Our target is RsbS, a negative regulator of sigma-B from Gammaproteobacteria. The site is a largely hydrophobic helix with its neighboring loops, and the binder is an antibody Fv.

Here is the target: MEQAIPINRLKQALIVSFQVDLSLSLLATFEMTLLSRLSEEGIKGVLIDLSGLKTCGCDELMGLLALAKAVEMMGRHCVFVGLRPGLVMGMLDVGMDTSEMVSVASLEQGMELL

And here is the starting design: VH: QVQLQESGAGLVKPSETLSLTCGVAGGSIRNYFWSWIRQPPGKGLEWIGEIVNKEIIWYNPSLKSRVTISVDTSKSQFSLKLSSVTAADTAVYYCARLGFRRSRGQYRLYWGQGTLVTVSS VL: DIQMTQSPSILSASVGDRVTITCRASQSIDKWLAWYQQKPGKAPTLVIYDATTLQSGVPSRFSGTESGTEFTLTISSLQPDDFATYYCQQGDDDPITFGQGTKLEIK

Predicted structure:
Amino acid sequence: MEQAIPINRLKQALIVSFQVDLSLSLLATFEMTLLSRLSEEGIKGVLIDLSGLKTCGCDELMGLLALAKAVEMMGRHCVFVGLRPGLVMGMLDVGMDTSEMVSVASLEQGMELL
Amino acid sequence: QVQLQESGAGLVKPSETLSLTCGVAGGSIRNYFWSWIRQPPGKGLEWIGEIVNKEIIWYNPSLKSRVTISVDTSKSQFSLKLSSVTAADTAVYYCARLGFRRSRGQYRLYWGQGTLVTVSS
Amino acid sequence: DIQMTQSPSILSASVGDRVTITCRASQSIDKWLAWYQQKPGKAPTLVIYDATTLQSGVPSRFSGTESGTEFTLTISSLQPDDFATYYCQQGDDDPITFGQGTKLEIK
Repeated sequence: MEQAIPINRLKQALIVSFQVDLSLSLLATFEMTLLSRLSEEGIKGVLIDLSGLKTCGCDELMGLLALAKAVEMMGRHCVFVGLRPGLVMGMLDVGMDTSEMVSVASLEQGMELL
Repeated sequence: QVQLQESGAGLVKPSETLSLTCGVAGGSIRNYFWSWIRQPPGKGLEWIGEIVNKEIIWYNPSLKSRVTISVDTSKSQFSLKLSSVTAADTAVYYCARLGFRRSRGQYRLYWGQGTLVTVSS
Repeated sequence: DIQMTQSPSILSASVGDRVTITCRASQSIDKWLAWYQQKPGKAPTLVIYDATTLQSGVPSRFSGTESGTEFTLTISSLQPDDFATYYCQQGDDDPITFGQGTKLEIK
């Protein structure tokens, strides 16, 4: 793996931070790792911290939404943290469905939703 | 053509909660940015915050400890609550839709008519 | 936060005059600037977006320019309907911020 996206656990949550450019290949590898960790005892959800991500390609944005949907289909909550308006505008401009996204300003607020 | 109309109490006592609702007609409430902006008498415009759908929310940092914005999709409405008000919160309050067809050139606000809220004993 | 500094605060002019209102951003905002017109007791209405693009239905006597972080709104020949308060707004980054306004008064 050329890069690893760290997955940290805090109580009932897995915390993921994207600190580098997001690519489809990185996201696909990460998804498998994340979904396997959802089976850990006591995990109720995932907080995806996007505060360090100012720009993202259309395919990568679709990949993030697909990831969030996969987490929800596994019976866990998926909450975005620090999602910038520019990324949401990009999603809406290309016709992505954001109607079920949940986004909060901080990890603390995200933990409260789990 | 979307139409926006603010409603709520025009007079609020200090320390209480200001509560406004914006009705949205002639368009979908989903997948648009919905904003609250205020203007104190004789002063400039201040962005309060915005919401997309129900759960994607941004607040002005200077107000975030006191502000809540929410959407009721079944009523095609979005709302503002501002707690612990003082005289400094007296303003005309506008709801607005942010245009976002960002094929370069659609970043602009479509404004409601505004409603004056006075904070006074 | 991106500060928008607008000048002048008050501008007195006569019908037929050419007037220019200036807005300076505290950092680069690319072309993501809008100008609004506000008449007393009314909500702001869009005049210019993307720094230079005229909104549909706005008279051609209105124009906008950009140079670096400096933006202008020009009315080439004032009409009675143009006396209002004008605001610039940056749309490059949150929070959305406005200039403090320019009141354009009849003299």

Binder residues carry H: or L: for the heavy or light chain, target residues have no prefix, and numbering runs sequentially along each chain. Every structure and ranking here is a computed prediction of the interface, and none is a laboratory measurement. Each variant is compared with the best design so far, the parent sequence.

## Variant 1

We begin with H:Phe100Tyr/H:Arg104Ser in CDR-H3. The phenylalanine rests against Leu92, while the arginine has no lasting contact.

This variant ranks better and becomes the parent sequence. The tyrosine only grazes Met89 and Asp93, and the serine finds no partner, so the contacts leave the gain unexplained.

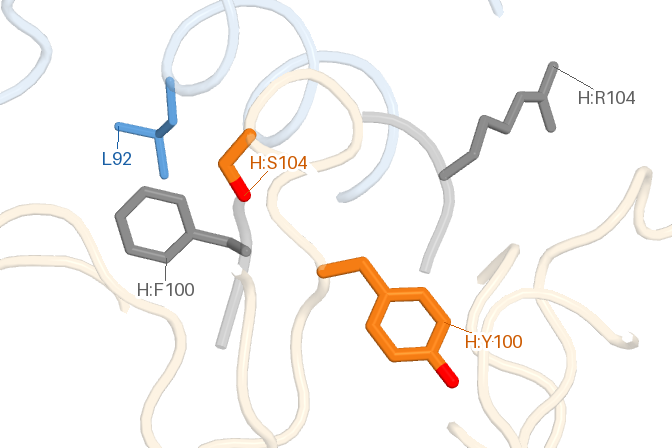
H:Phe100Tyr/H:Arg104Ser near Leu92, with old side chains gray, new ones orange and target residues blue. In every panel, a dashed line is a polar contact in that particular model; some don't hold up in repeat predictions, and the text doesn't count them.

## Variant 2

Now consider H:Asn53Arg/H:Trp58Ile in CDR-H2. The asparagine hydrogen-bonds to Thr98. The tryptophan bonds to the Leu83 backbone and lies against Arg84, Pro85 and Val88.

The pair ranks far worse, and the binder cannot be placed reliably. Isoleucine lacks tryptophan's broad ring and side-chain hydrogen-bond donor, a plausible cause, though the arginine may contribute.

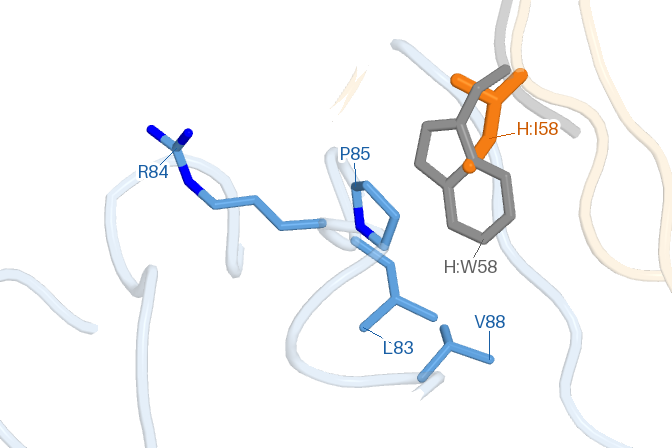
H:Trp58Ile, laid onto the earlier pose, with Leu83, Arg84, Pro85 and Val88.

## Variant 3

With H:Glu55Ala/L:Asp94Glu we change a CDR-H2 glutamate that brushes Met101, Val102 and Ser103, and a CDR-L3 aspartate that sits against Pro85.

The result ranks far better, and we keep both changes. H:Ala55 settles against Val102, and both it and H:Ile57 form backbone hydrogen bonds with Ser103, while L:Glu94 only skims Pro85. A small, neutral side chain may let the backbones pair more easily, although glutamate managed its own such bond in the starting design.

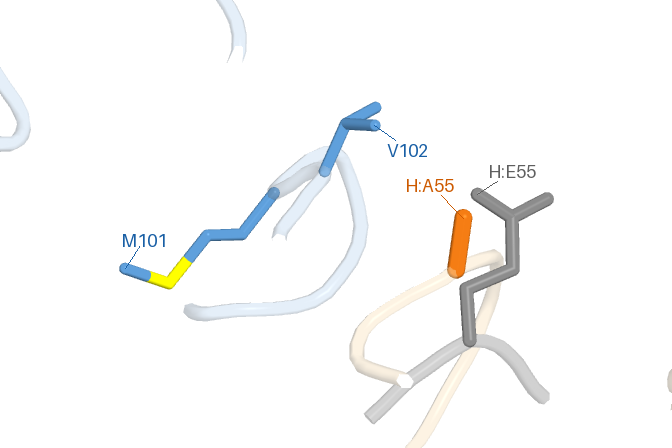
H:Glu55Ala beside Met101 and Val102.

## Variant 4

H:Tyr100Phe/L:Glu94Asp restores two starting residues. At this point the tyrosine leans on Met89 and the glutamate lightly touches Pro85.

The ranking is about level, so the parent sequence stays. The aspartate sits closer to Pro85, and the phenylalanine is looser on Met89. This suggests that H:Ala55 supplied most of the previous gain.

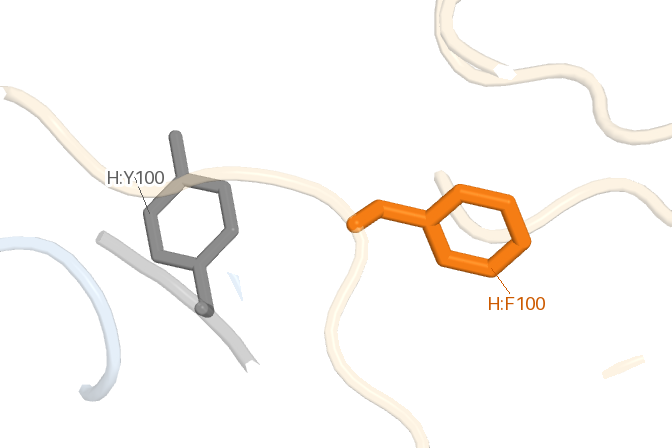
H:Tyr100Phe, with the old binder laid onto the new pose.

## Variant 5

Next is a single change, H:Arg108Val, at a CDR-H3 position with no stable target contact.

It ranks better and is carried forward. The valine has no steady partner either, but H:Ile56 now meets Val88, H:Gln106 meets Met89 and L:Glu94 meets Pro85, while contacts with Leu92 and Asp93 are lost elsewhere. The effect is presumably indirect, perhaps through loop shape or charge.

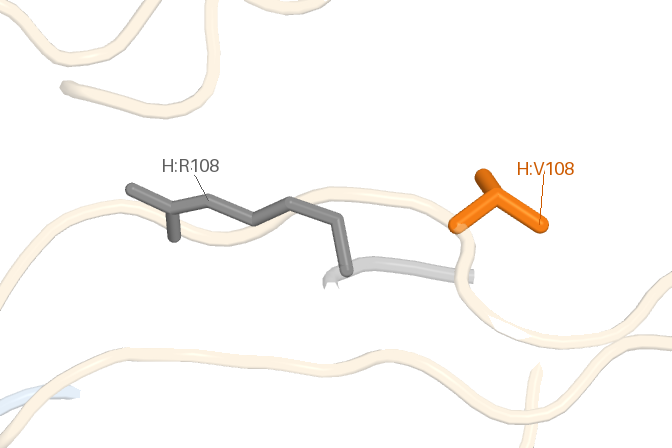
H:Arg108Val, with the old binder laid onto the new pose.

## Variant 6

Take H:Phe33Leu/H:Ala55Glu. The CDR-H1 phenylalanine spans Pro85, Val88 and Met89, and the alanine touches Val102 and pairs with Ser103.

This one ranks far worse. The pose shifts, the leucine keeps only Met89, and the glutamate moves to Ser99, losing the backbone bond. Reduced coverage of the helix and the lost pairing probably both matter.

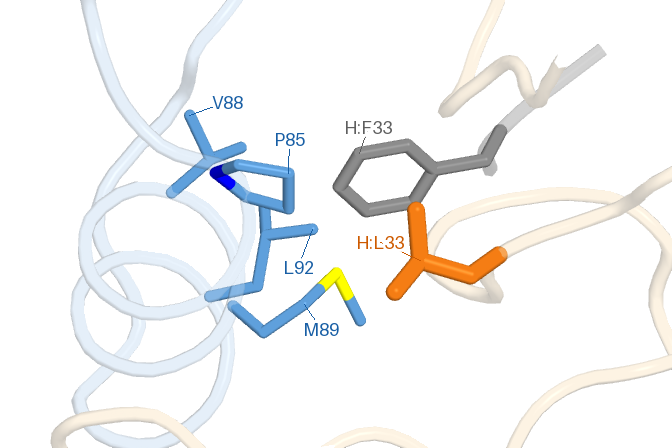
H:Phe33Leu with Pro85, Val88, Met89 and Leu92.

## Variant 7

H:Ile56Trp/H:Ile57Val alters neighbors in CDR-H2. The first nestles among Val88, Met101 and Ser103, and the second pairs with the Ser103 backbone.

Together they rank worse. The tryptophan reaches Leu83, Val88, Met91 and Thr98, but the backbone bonds to Ser103 disappear. The bulky ring likely pushes the loop out of alignment.

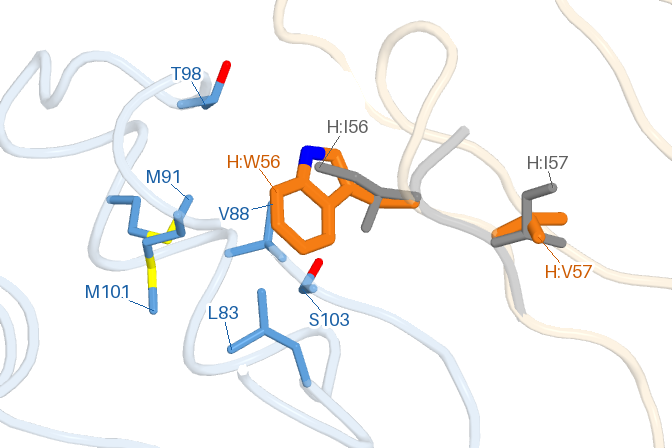
H:Ile56Trp/H:Ile57Val, with the old binder laid onto the new pose, among Leu83, Val88, Met91, Thr98, Met101 and Ser103.

## Variant 8

In H:Tyr32Gln/H:Ser104Arg, the CDR-H1 tyrosine has no consistent contact and the serine just reaches Met89.

The ranking hardly moves, and neither change is kept. The glutamine stays unengaged and the arginine merely grazes Met89, so both positions seem peripheral.

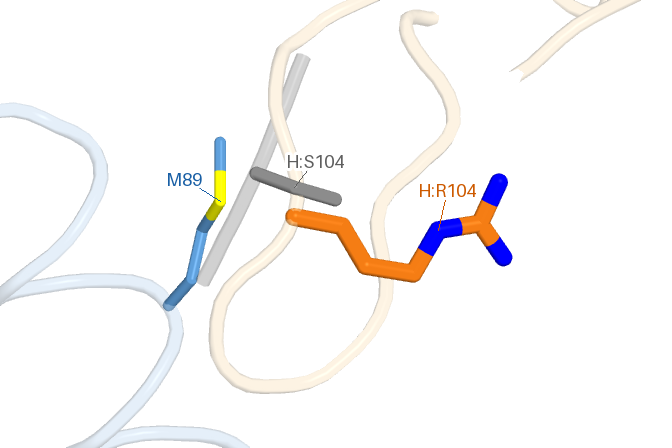
H:Ser104Arg near Met89.

## Variant 9

We turn to H:Asn53Thr/H:Ser103Tyr. The asparagine bonds to Thr98 and touches Ser99, while the CDR-H3 serine skims Gly86, Met89, Gly90 and Asp93.

The variant ranks worse. The threonine touches Thr98 without the hydrogen bond, the tyrosine lies on Gly90, and CDR-H2 loses its pairing with the target's Ser103. Either the missing bond or added bulk against the helix could be responsible.

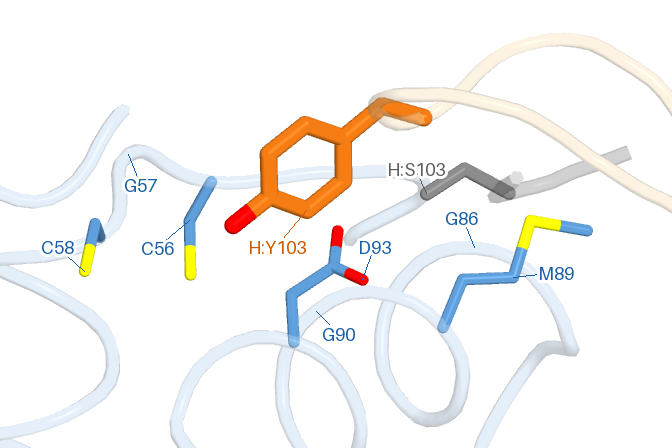
H:Ser103Tyr with target residues including Gly86, Met89, Gly90 and Asp93.

## Variant 10

H:Asn31Asp/H:Ser104Arg replaces a CDR-H1 asparagine resting on Leu92 and, again, the serine near Met89.

It ranks about the same, leaving the parent sequence in place. Aspartate retains the Leu92 contact, probably because its shape resembles asparagine's, and the arginine remains marginal.

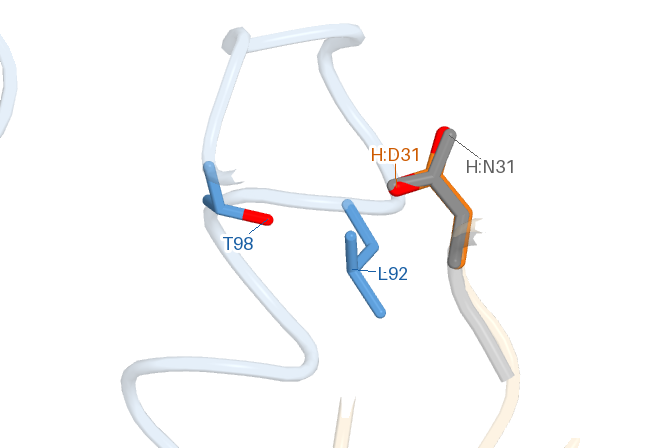
H:Asn31Asp with Leu92 and Thr98.

## Variant 11

Back in CDR-H2, we have H:Glu50Phe/H:Ile57Arg. The glutamate brushes Pro85, and the isoleucine bonds through its backbone to Ser103.

The outcome is a far worse ranking. Yet the phenylalanine sits against Pro85 and the arginine keeps the backbone bond, so the contacts do not explain it. The shift toward positive charge is one possibility.

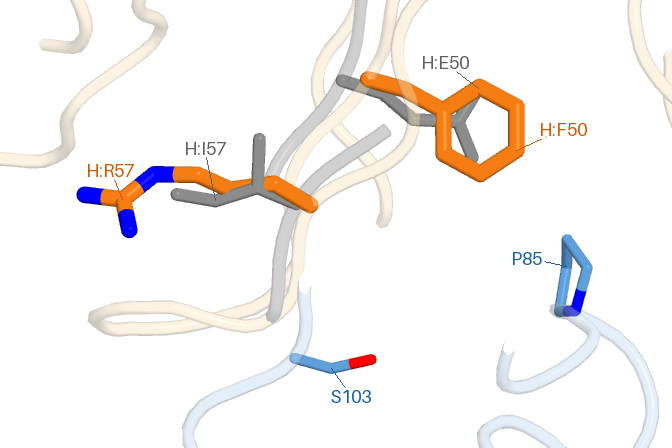
H:Glu50Phe/H:Ile57Arg with Pro85 and Ser103.

## Variant 12

L:Ile29Val/L:Glu94Val changes a CDR-L1 residue with no regular target partner and the glutamate resting on Pro85.

The two designs rank about equally, and we retain the parent sequence. L:Val29 remains unengaged and L:Val94 touches Pro85 only lightly, suggesting that this contact is dispensable.

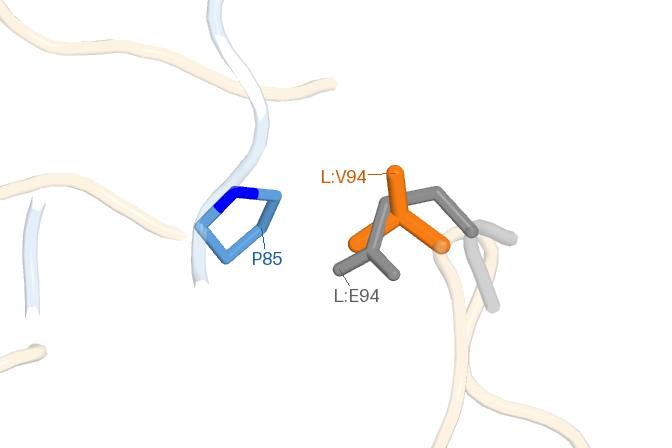
L:Glu94Val beside Pro85.

## Variant 13

H:Asn31Ile/H:Ser103Met revisits the asparagine on Leu92 and the serine skimming the helix around Gly86 and Gly90.

This combination ranks far worse. The isoleucine scarcely reaches Leu92, the methionine presses on Gly86, and H:Ile56 loses Val88. As in variant 9, a larger residue replacing H:Ser103 may crowd the helix, though neither variant isolates it.

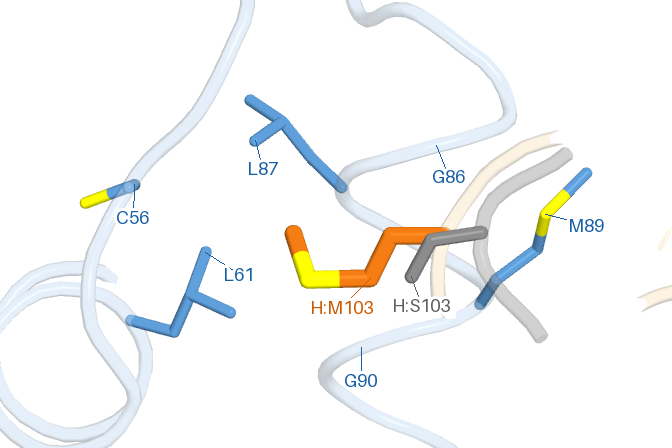
H:Ser103Met with target residues including Gly86, Leu87, Met89 and Gly90.

## Variant 14

Now for H:Trp58Ile/H:Tyr100His. The tryptophan bonds to the Leu83 backbone and covers Pro85 and Val88, and the tyrosine contacts Met89.

It ranks far worse. The histidine keeps Met89, but the isoleucine loses the hydrogen bond and only grazes Pro85, and H:Ala55 lets go of Val102 and Ser103. Alongside variant 2, this points toward the tryptophan as an anchor.

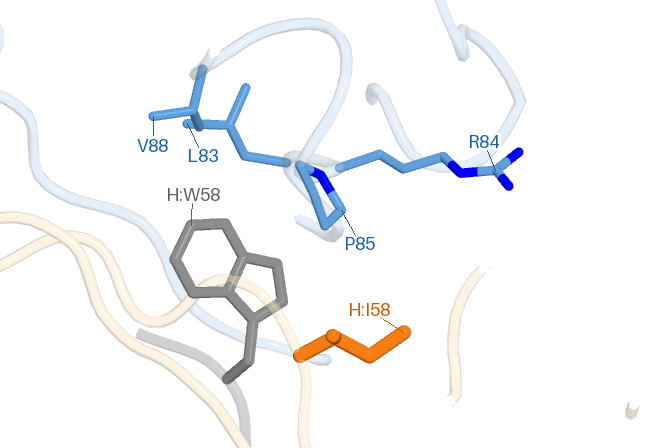
H:Trp58Ile with Leu83, Arg84, Pro85 and Val88.

## What the predictions favor

The best design is variant 5, which carries H:Glu55Ala/H:Phe100Tyr/H:Arg104Ser/H:Arg108Val/L:Asp94Glu. It ranks far better than the start, with a confidently predicted interface.

Its sequence is: VH: QVQLQESGAGLVKPSETLSLTCGVAGGSIRNYFWSWIRQPPGKGLEWIGEIVNKAIIWYNPSLKSRVTISVDTSKSQFSLKLSSVTAADTAVYYCARLGYRRSSGQYVLYWGQGTLVTVSS VL: DIQMTQSPSILSASVGDRVTITCRASQSIDKWLAWYQQKPGKAPTLVIYDATTLQSGVPSRFSGTESGTEFTLTISSLQPDDFATYYCQQGDDEPITFGQGTKLEIK

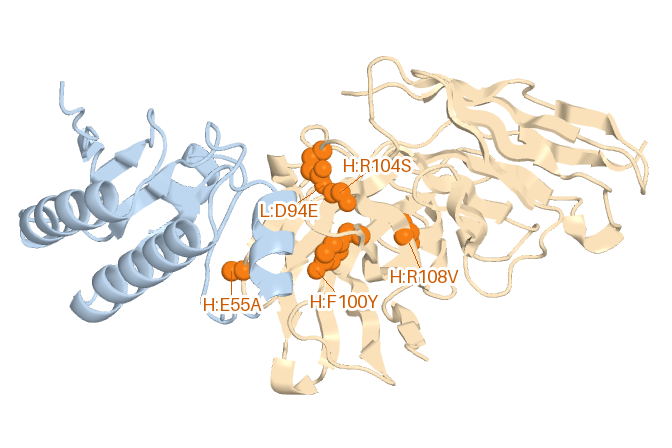
The final complex, with the target pale blue, the binder pale orange and side chains that differ from the start as orange spheres.

The predictions favor hydrophobic cover over Pro85, Val88 and Met89, provided by the aromatic H:Phe33 and H:Trp58 with help from H:Val52 and H:Ile56. They also favor backbone pairing between CDR-H2 and the target's Ser103, with small H:Ala55 followed by medium-sized H:Ile56 and H:Ile57. Polar residues border that stretch: H:Asn53 bonds to Thr98, and H:Lys54 forms a salt bridge with Glu100. Away from direct contact, H:Val108 is preferred to arginine.

H:Tyr32, H:Ser104 and L:Glu94 tolerate the replacements tried. The cautions are inferred from paired changes: avoid shrinking the aromatic anchors, adding bulk at H:Ile56 or H:Ser103, restoring glutamate at H:Ala55, or combining H:Glu50Phe with H:Ile57Arg.